Editing a nanobody against a HEAT repeat protein

The target is a HEAT repeat domain-containing protein from Methanomicrobiales: MSYMDIENLSMDELLKLLRHREIEIRWRAARALGSCGGDAVNPLIARLYDDDQNVRMLSIWSLGRIGDKRAIGPISRALHDPDTMIQIASEGALSRLRRS

The starting nanobody, numbered sequentially along its chain: EVQLVESGGGLVEAGGSLRLSCVASGLRVEDYLMAWFRQVPGQEREFVSHITPITGRIYYADSVKGRFTISRDNAKNAMYLQMNELKPDDTAVYYCAALEFDFFGFNPDSPNNFWGQGTQVTVSS

Backbone model:
Amino acid sequence: MSYMDIENLSMDELLKLLRHREIEIRWRAARALGSCGGDAVNPLIARLYDDDQNVRMLSIWSLGRIGDKRAIGPISRALHDPDTMIQIASEGALSRLRRS
Amino acid sequence: EVQLVESGGGLVEAGGSLRLSCVASGLRVEDYLMAWFRQVPGQEREFVSHITPITGRIYYADSVKGRFTISRDNAKNAMYLQMNELKPDDTAVYYCAALEFDFFGFNPDSPNNFWGQGTQVTVSS
Repeated sequence: MSYMDIENLSMDELLKLLRHREIEIRWRAARALGSCGGDAVNPLIARLYDDDQNVRMLSIWSLGRIGDKRAIGPISRALHDPDTMIQIASEGALSRLRRS
Repeated sequence: EVQLVESGGGLVEAGGSLRLSCVASGLRVEDYLMAWFRQVPGQEREFVSHITPITGRIYYADSVKGRFTISRDNAKNAMYLQMNELKPDDTAVYYCAALEFDFFGFNPDSPNNFWGQGTQVTVSS
């Protein structure tokens, strides 16, 4: 995947890449999803329940970047996630959503 | 216009205490991750403590845990750092910061962050 432009992949392909073994690929996919606008919101909310903490964390960050207030309720529940990184990501995403 | 103004630095003997203040204008302290950093000339900036915007969770660097206490007063739009049991190794310029989250989480090098001018803390033996 070294030459592929991840930013041109479909939304479904980007969502699958959130669990890619390479951290650089995961971050690029999350950035691209954060630029997809409102169409990505419901698919990303669904990923807040993923068993993989990296998928949950990256979905929270993407939702915070999109800025759609539909994410406030779902992300508010993640403030109580036992993983400290999920808690911090939720804090950041909610502070952005509260200001948008 | 956003401004963060630190005060309370100075010269103190080892074992002593100082209280730093950071008063904000142009933003609300409860809307940002508010943090203290410190820097010794020629060294990288070091995280000291932060308080999160939504729930107010507090985190400390291991080097200051148990000796320093961060707090936030939303009504005064201020953040504080109570520094007890000061050591010569605590000598630094202390900066107040209002930090924005990004994909890498907390990134102090982001151009979207706000910083105070710094206040010098000097701890003598």

All structures and binding effects described here are computed predictions, and nothing has been measured.

Trial 1 makes L33->A/F103->Y in the starting nanobody, and predicted binding is improved. In CDR3, F103 rests against target W61, whereas Y103 lies against target W27, M57, M85 and A89, a largely nonpolar patch that suits an aromatic ring. Position 33 in CDR1 has no stable target contact in either form, but its neighbours shift: binder D31 gains a backbone hydrogen bond to target S95, while binder Y32 loses its hydrogen bond to target R99. Either edit could be responsible, and both carry forward into the incumbent, the best design so far.

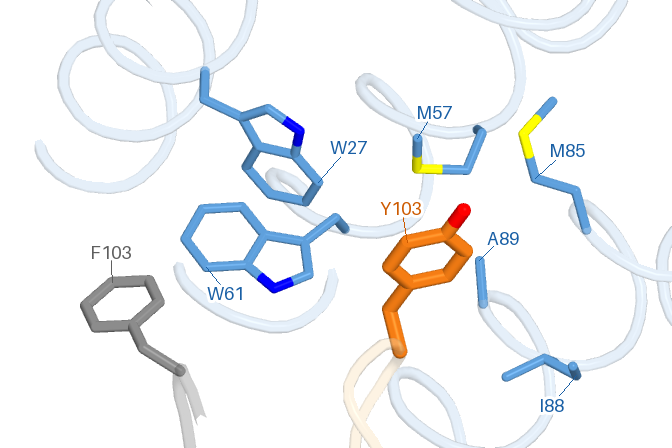
F103->Y near target W27, M57, W61 and M85, with the old binder laid onto the new pose, the old side chain gray, the new one orange and target residues blue. These views use one predicted model apiece and draw its polar contacts as dashes; the text counts only contacts that most of the models share.

Trial 2, Y32->I/F106->I, gives a predicted gain. I32 leans on target R99 just as the tyrosine does, and position 106 makes no lasting contact before or after. Binder D31 picks up a backbone hydrogen bond to target R99, while binder R28 loses its bond to the backbone of target R98. Isoleucine may let CDR1 settle better here, though the edits are not tested separately. Both join the incumbent.

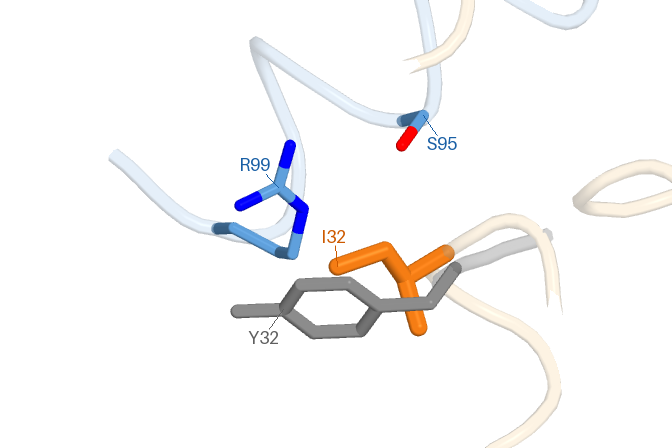
Y32->I beside target S95 and R99.

Trial 3 tries I54->F/E100->V, and predicted affinity decreases sharply. In the incumbent, I54 of CDR2 nestles against target L79, L94 and R98, and E100 of CDR3 forms salt bridges with target R96 and R99. The variant cannot be placed reliably, so its contacts are unknown. Valine has no charge to offer the arginines, and phenylalanine may fit the leucine patch less well.

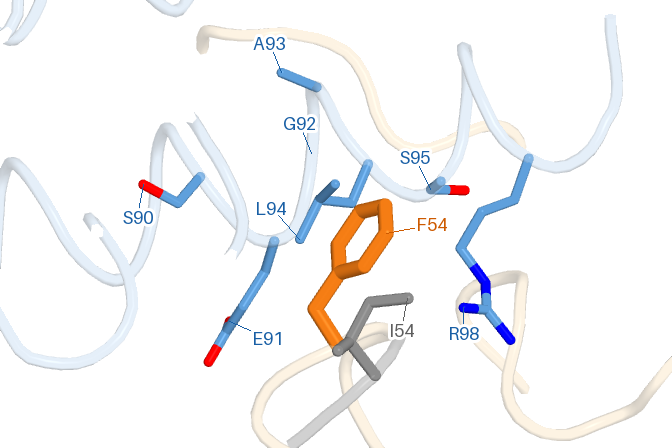
I54->F laid onto the earlier pose, near target E91, L94, S95 and R98.

In trial 4, D102->V/F104->Y brings a large predicted loss. Before these CDR3 edits, D102 only grazes target W61, I88 and G92, and F104 sits against target W27. Afterwards no dependable binding arrangement emerges. Removing an acid near an arginine-rich surface could hurt, as could adding a hydroxyl beside the tryptophan, but the contacts do not settle it.

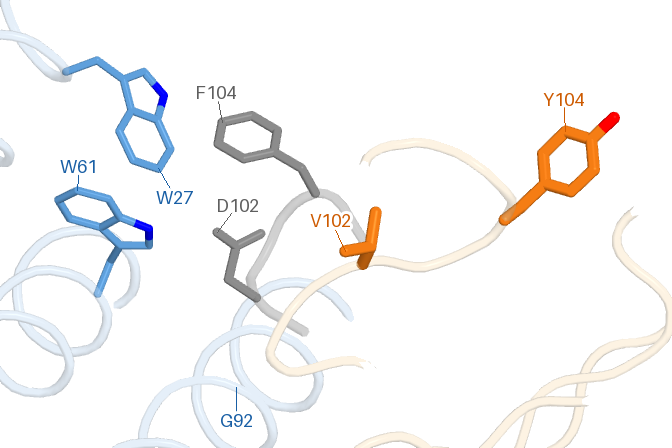
D102->V/F104->Y laid onto the earlier pose, with target W27, W61 and G92.

Trial 5, I32->Y/F101->L, comes out far behind in the prediction. L101 in CDR3 touches the same target residues as F101, namely I88, E91 and G92, and even adds a backbone hydrogen bond to target R96. Y32 still meets target R99, but binder D31 loses both its packing and its backbone bond there. A flat ring may cover the surface at the target glycine better than leucine does, although the loosened CDR1 could also account for the drop.

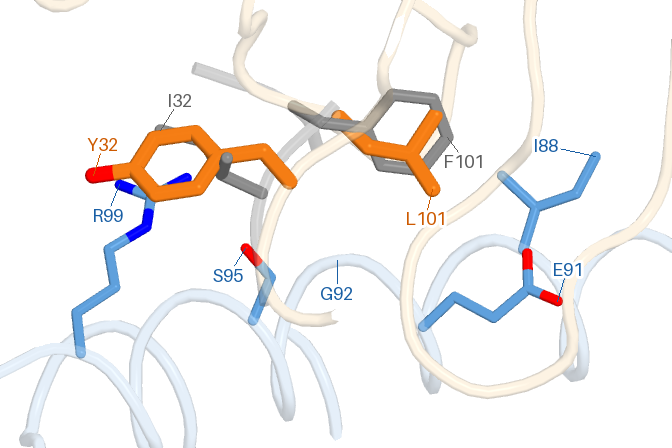
I32->Y/F101->L with target I88, E91, G92 and R99.

Trial 6 introduces R28->W/I32->W, and predicted binding is essentially unchanged. Binder R28 puts a positive charge near target R98; W28 removes that repulsion but finds no stable contact. W32 stays against target R99, so a bulky residue can apparently fit there. Binder E30 gains a salt bridge to target R98 while binder D31 loses its backbone bond to target R99, changes that may cancel. The incumbent stays.

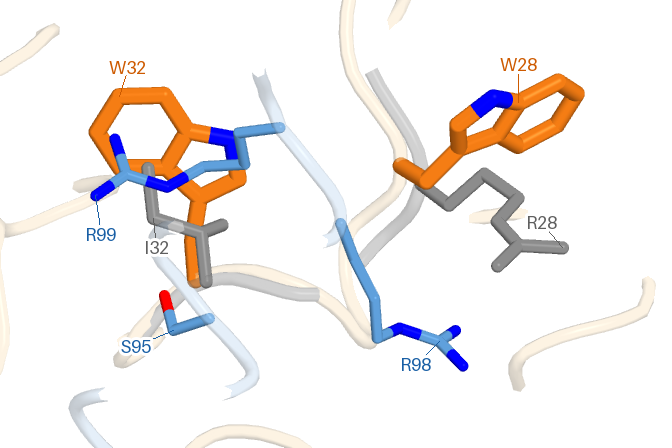
R28->W/I32->W beside target S95, R98 and R99.

Trial 7, I32->Y/Y103->F, is predicted to diminish binding. Both positions keep their target partners: R99 for residue 32, and W27, M57 and M85 for residue 103. What disappears is again the backbone bond from binder D31 to target R99. That may contribute, and the missing hydroxyl at 103 may too, though no hydrogen bond is seen for it.

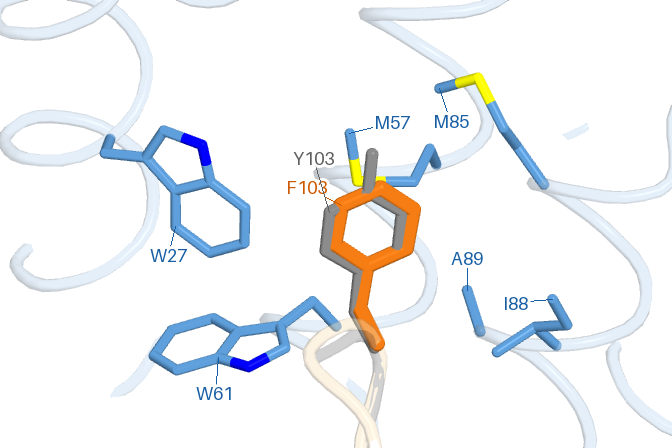
Y103->F among target W27, M57, W61 and M85.

With R57->Q/E100->A in trial 8, predicted binding is greatly reduced. The incumbent's R57, in CDR2, pairs with target E91 and both touches and hydrogen bonds to target Q87, while its E100 pairs with target R96 and R99. The variant has no trustworthy placement. Neither new residue can form a salt bridge, so lost charge pairing is a likely cause, at either position or both.

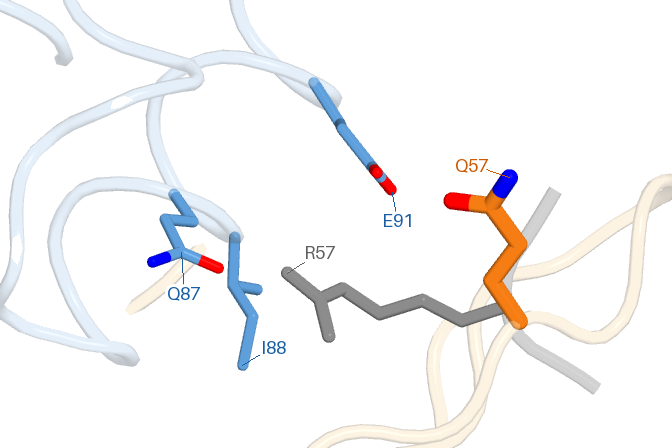
R57->Q next to target Q87, I88 and E91.

Trial 9 makes D31->N/Y103->L, and predicted affinity decreases. N31 preserves the backbone hydrogen bonds to target S95 and R99, but gives up the salt bridge with target R98 and the packing against R99. L103 reaches target W27, M57 and M85 as tyrosine does, plus A89. The missing charge may explain the result, or leucine may be a poorer partner than a ring for tryptophan and methionine.

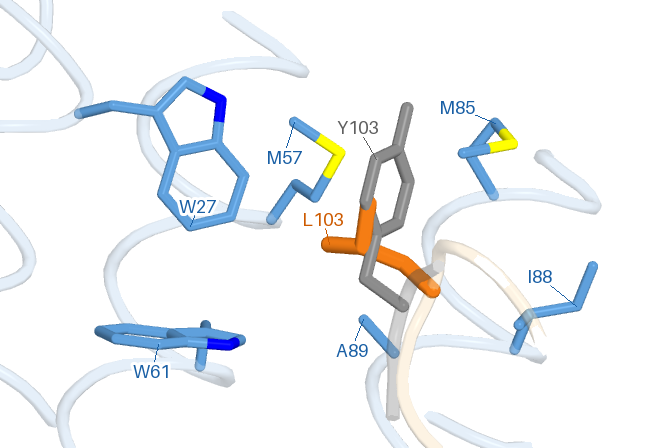
Y103->L among target W27, M57, M85 and A89.

Trial 10, D31->E/D102->S, produces a steep predicted loss. The incumbent's D31 is closely engaged with target S95, R98 and R99, while its D102 only brushes the surface. Where the variant would sit is uncertain. Glutamate keeps the charge at 31, so either its extra length fits poorly or the acid at 102 matters more than its light contacts suggest.

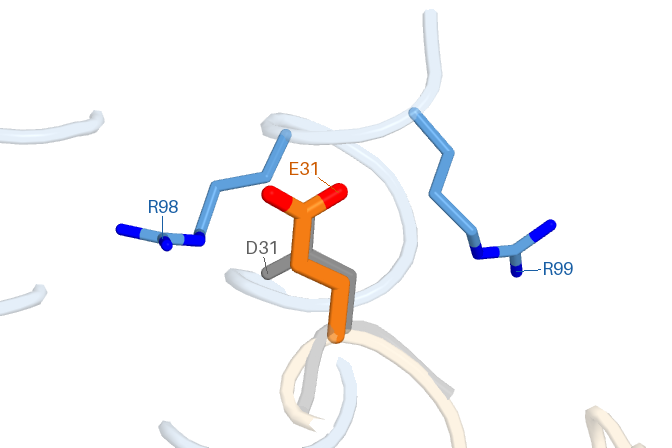
D31->E laid onto the earlier pose, beside target R98 and R99.

Trial 11 tests D31->K/I54->F, which is predicted to diminish binding severely. K31 keeps a backbone bond to target S95, but replaces the salt bridge to target R98 with a like-charge encounter. F54 still touches target L94 and R98, trading L79 for S95, and binder R57 stops packing against target Q87. Charge reversal is the most obvious explanation, though the phenylalanine may share the blame.

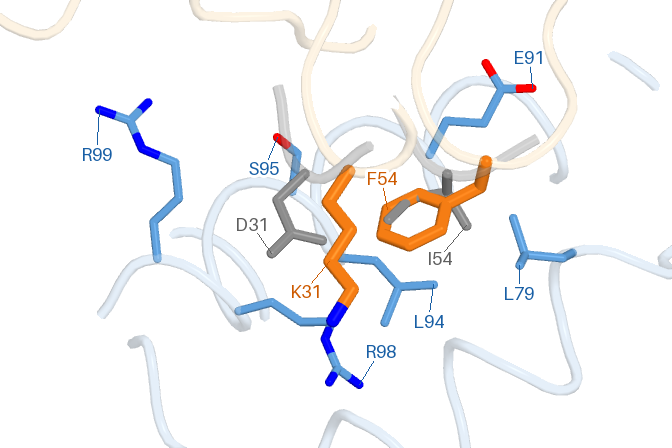
D31->K/I54->F with target L79, L94, S95, R98 and R99.

In trial 12, Y103->W/P108->L comes out ahead in the prediction. W103 keeps target W27 and M57 and touches A89 in place of M85. Binder F101 gains a backbone hydrogen bond to target R96, while binder R57 lets go of target Q87. The broader indole ring plausibly covers the nonpolar patch better. Position 108 has no persistent target contact in either form, but replacing proline could alter the shape of CDR3. Both edits pass into the incumbent.

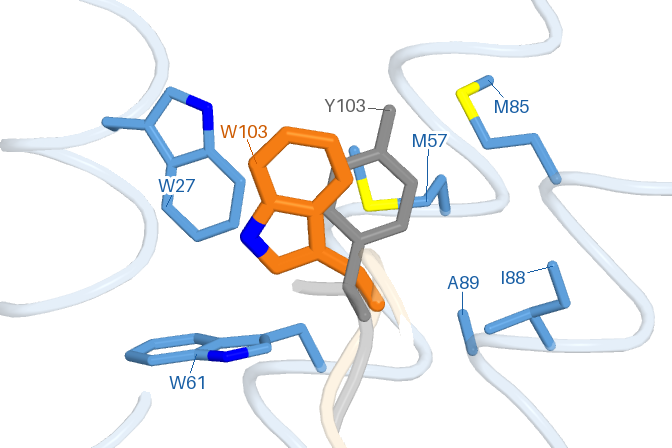
Y103->W among target W27, M57, M85 and A89.

Trial 13 applies D102->S/G105->S, and predicted binding is strongly reduced. In the current incumbent, D102 hydrogen bonds to target W61 and forms a salt bridge with target R96, while G105 just skims target I88. The variant finds no convincing position. Serine cannot replace the acid's charge, and a side chain at 105 may crowd the target or restrict the loop.

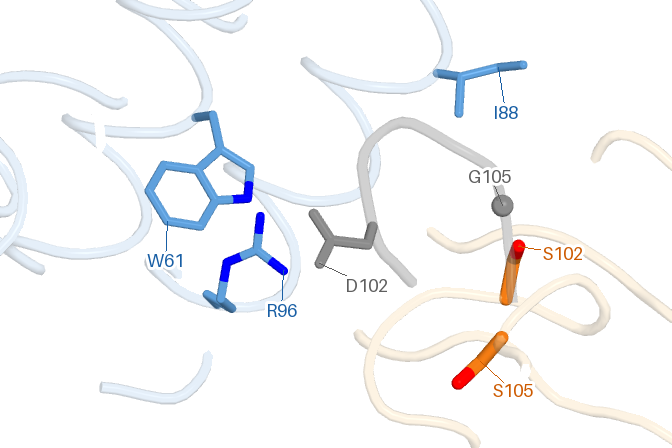
D102->S/G105->S laid onto the earlier pose, with target W61, I88 and R96.

Trial 14, I32->T/F101->D, falls far behind in the prediction. The incumbent sets I32 against target R99 and F101 across target I88, E91 and G92; the variant's contacts cannot be read with confidence. Aspartate would remove the ring and put a negative charge near target E91, both probably unfavorable. Threonine also offers less nonpolar surface at 32.

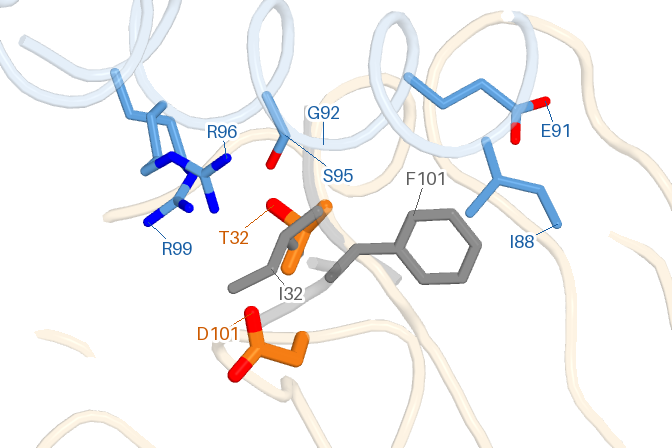
I32->T/F101->D laid onto the earlier pose, with target I88, E91, G92 and R99.

For T55->V/E100->Q in trial 15, the result is a large predicted loss. Binder T55 in CDR2 touches target L79 and hydrogen bonds to target E91, and binder E100 pairs with target R99. No reliable complex is obtained for the variant. These edits roughly preserve shape while removing a hydroxyl and a charge, which suggests that polar chemistry matters at one or both sites.

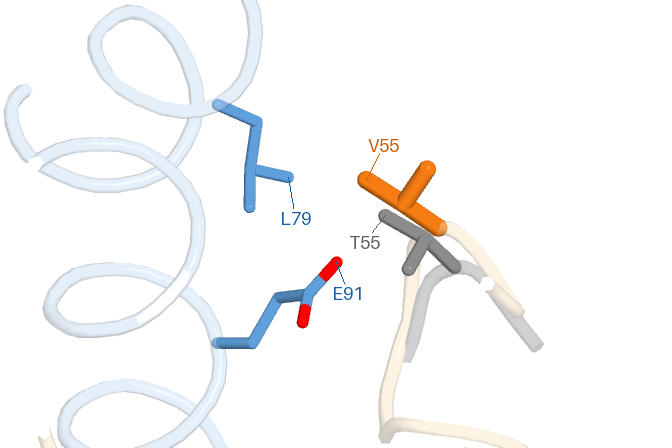
T55->V beside target L79 and E91.

Trial 16 makes I32->Y/W103->F, and predicted affinity decreases drastically. The incumbent's I32 meets target R99 and its W103 spans target W27, M57 and A89, but the variant's placement is unresolved. A smaller ring may cover that patch less fully. However, every trial that restores Y32 is a predicted loss, so position 103 cannot take the blame alone.

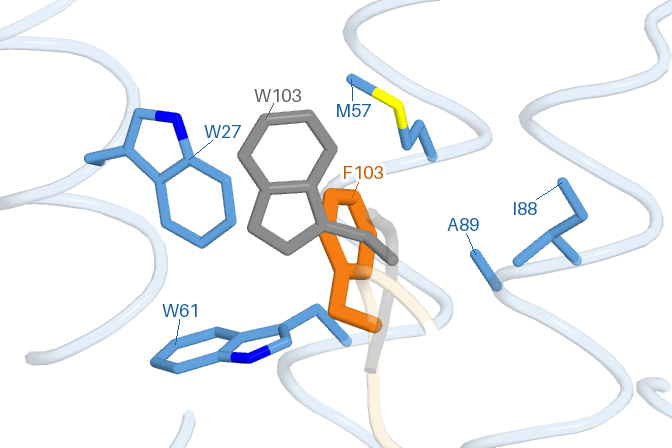
W103->F among target W27, M57, W61 and A89.

Trial 17, T52->Y/F101->G, leaves predicted binding much reduced. Binder T52 in CDR2 hydrogen bonds to target E91, and binder F101 covers target I88, E91 and G92. The variant yields no well-defined complex. Glycine removes the ring's packing and may loosen CDR3, while tyrosine may be too long to reproduce the threonine's bond.

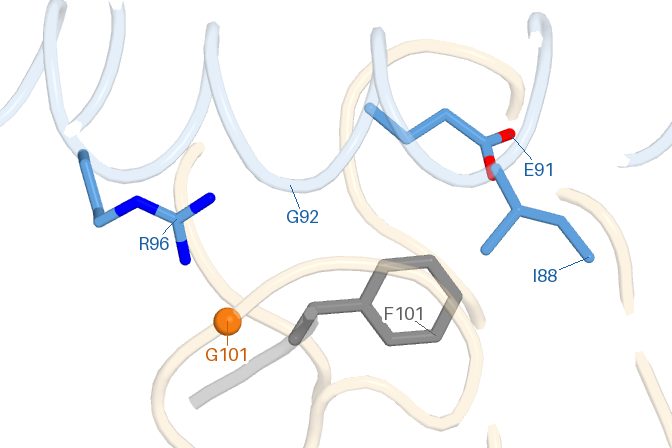
F101->G laid onto the earlier pose, with target I88, E91, G92 and R96.

The best design overall is the incumbent from trial 12, carrying Y32->I/L33->A/F103->W/F106->I/P108->L, and its predicted binding is greatly improved over the start.

Its sequence is: EVQLVESGGGLVEAGGSLRLSCVASGLRVEDIAMAWFRQVPGQEREFVSHITPITGRIYYADSVKGRFTISRDNAKNAMYLQMNELKPDDTAVYYCAALEFDWFGINLDSPNNFWGQGTQVTVSS

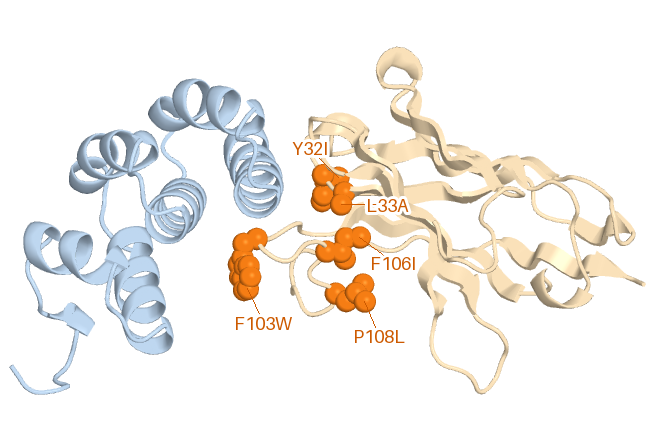
The whole final complex, with the target pale blue, the binder pale orange and side chains that differ from the start shown as orange spheres.

Because the edits all come in pairs, what this target wants at any single position is an inference. The predictions favor acids facing the target's helical run of R96, R98 and R99: binder D102 pairs with R96, binder E100 pairs with R99, and binder D31 lies against R98 and R99, with backbone bonds to target S95 and R99. Target E91 calls for the complementary chemistry, supplied by the hydroxyls of binder T52 and T55 and the positive charge of binder R57.

For packing, the predictions favor binder F101 over target I88 and G92, binder I54 against target L94, and binder I32 against target R99. Binder position 103 does best with a large aromatic, tryptophan in the top design, against target W27, M57 and A89. The changes to avoid are those that accompany predicted losses: neutralizing these acids or R57, lengthening D31 or reversing its charge, replacing the CDR2 threonines, removing the ring at 101, putting phenylalanine at 54, returning to tyrosine at 32, and dropping to phenylalanine or leucine at 103.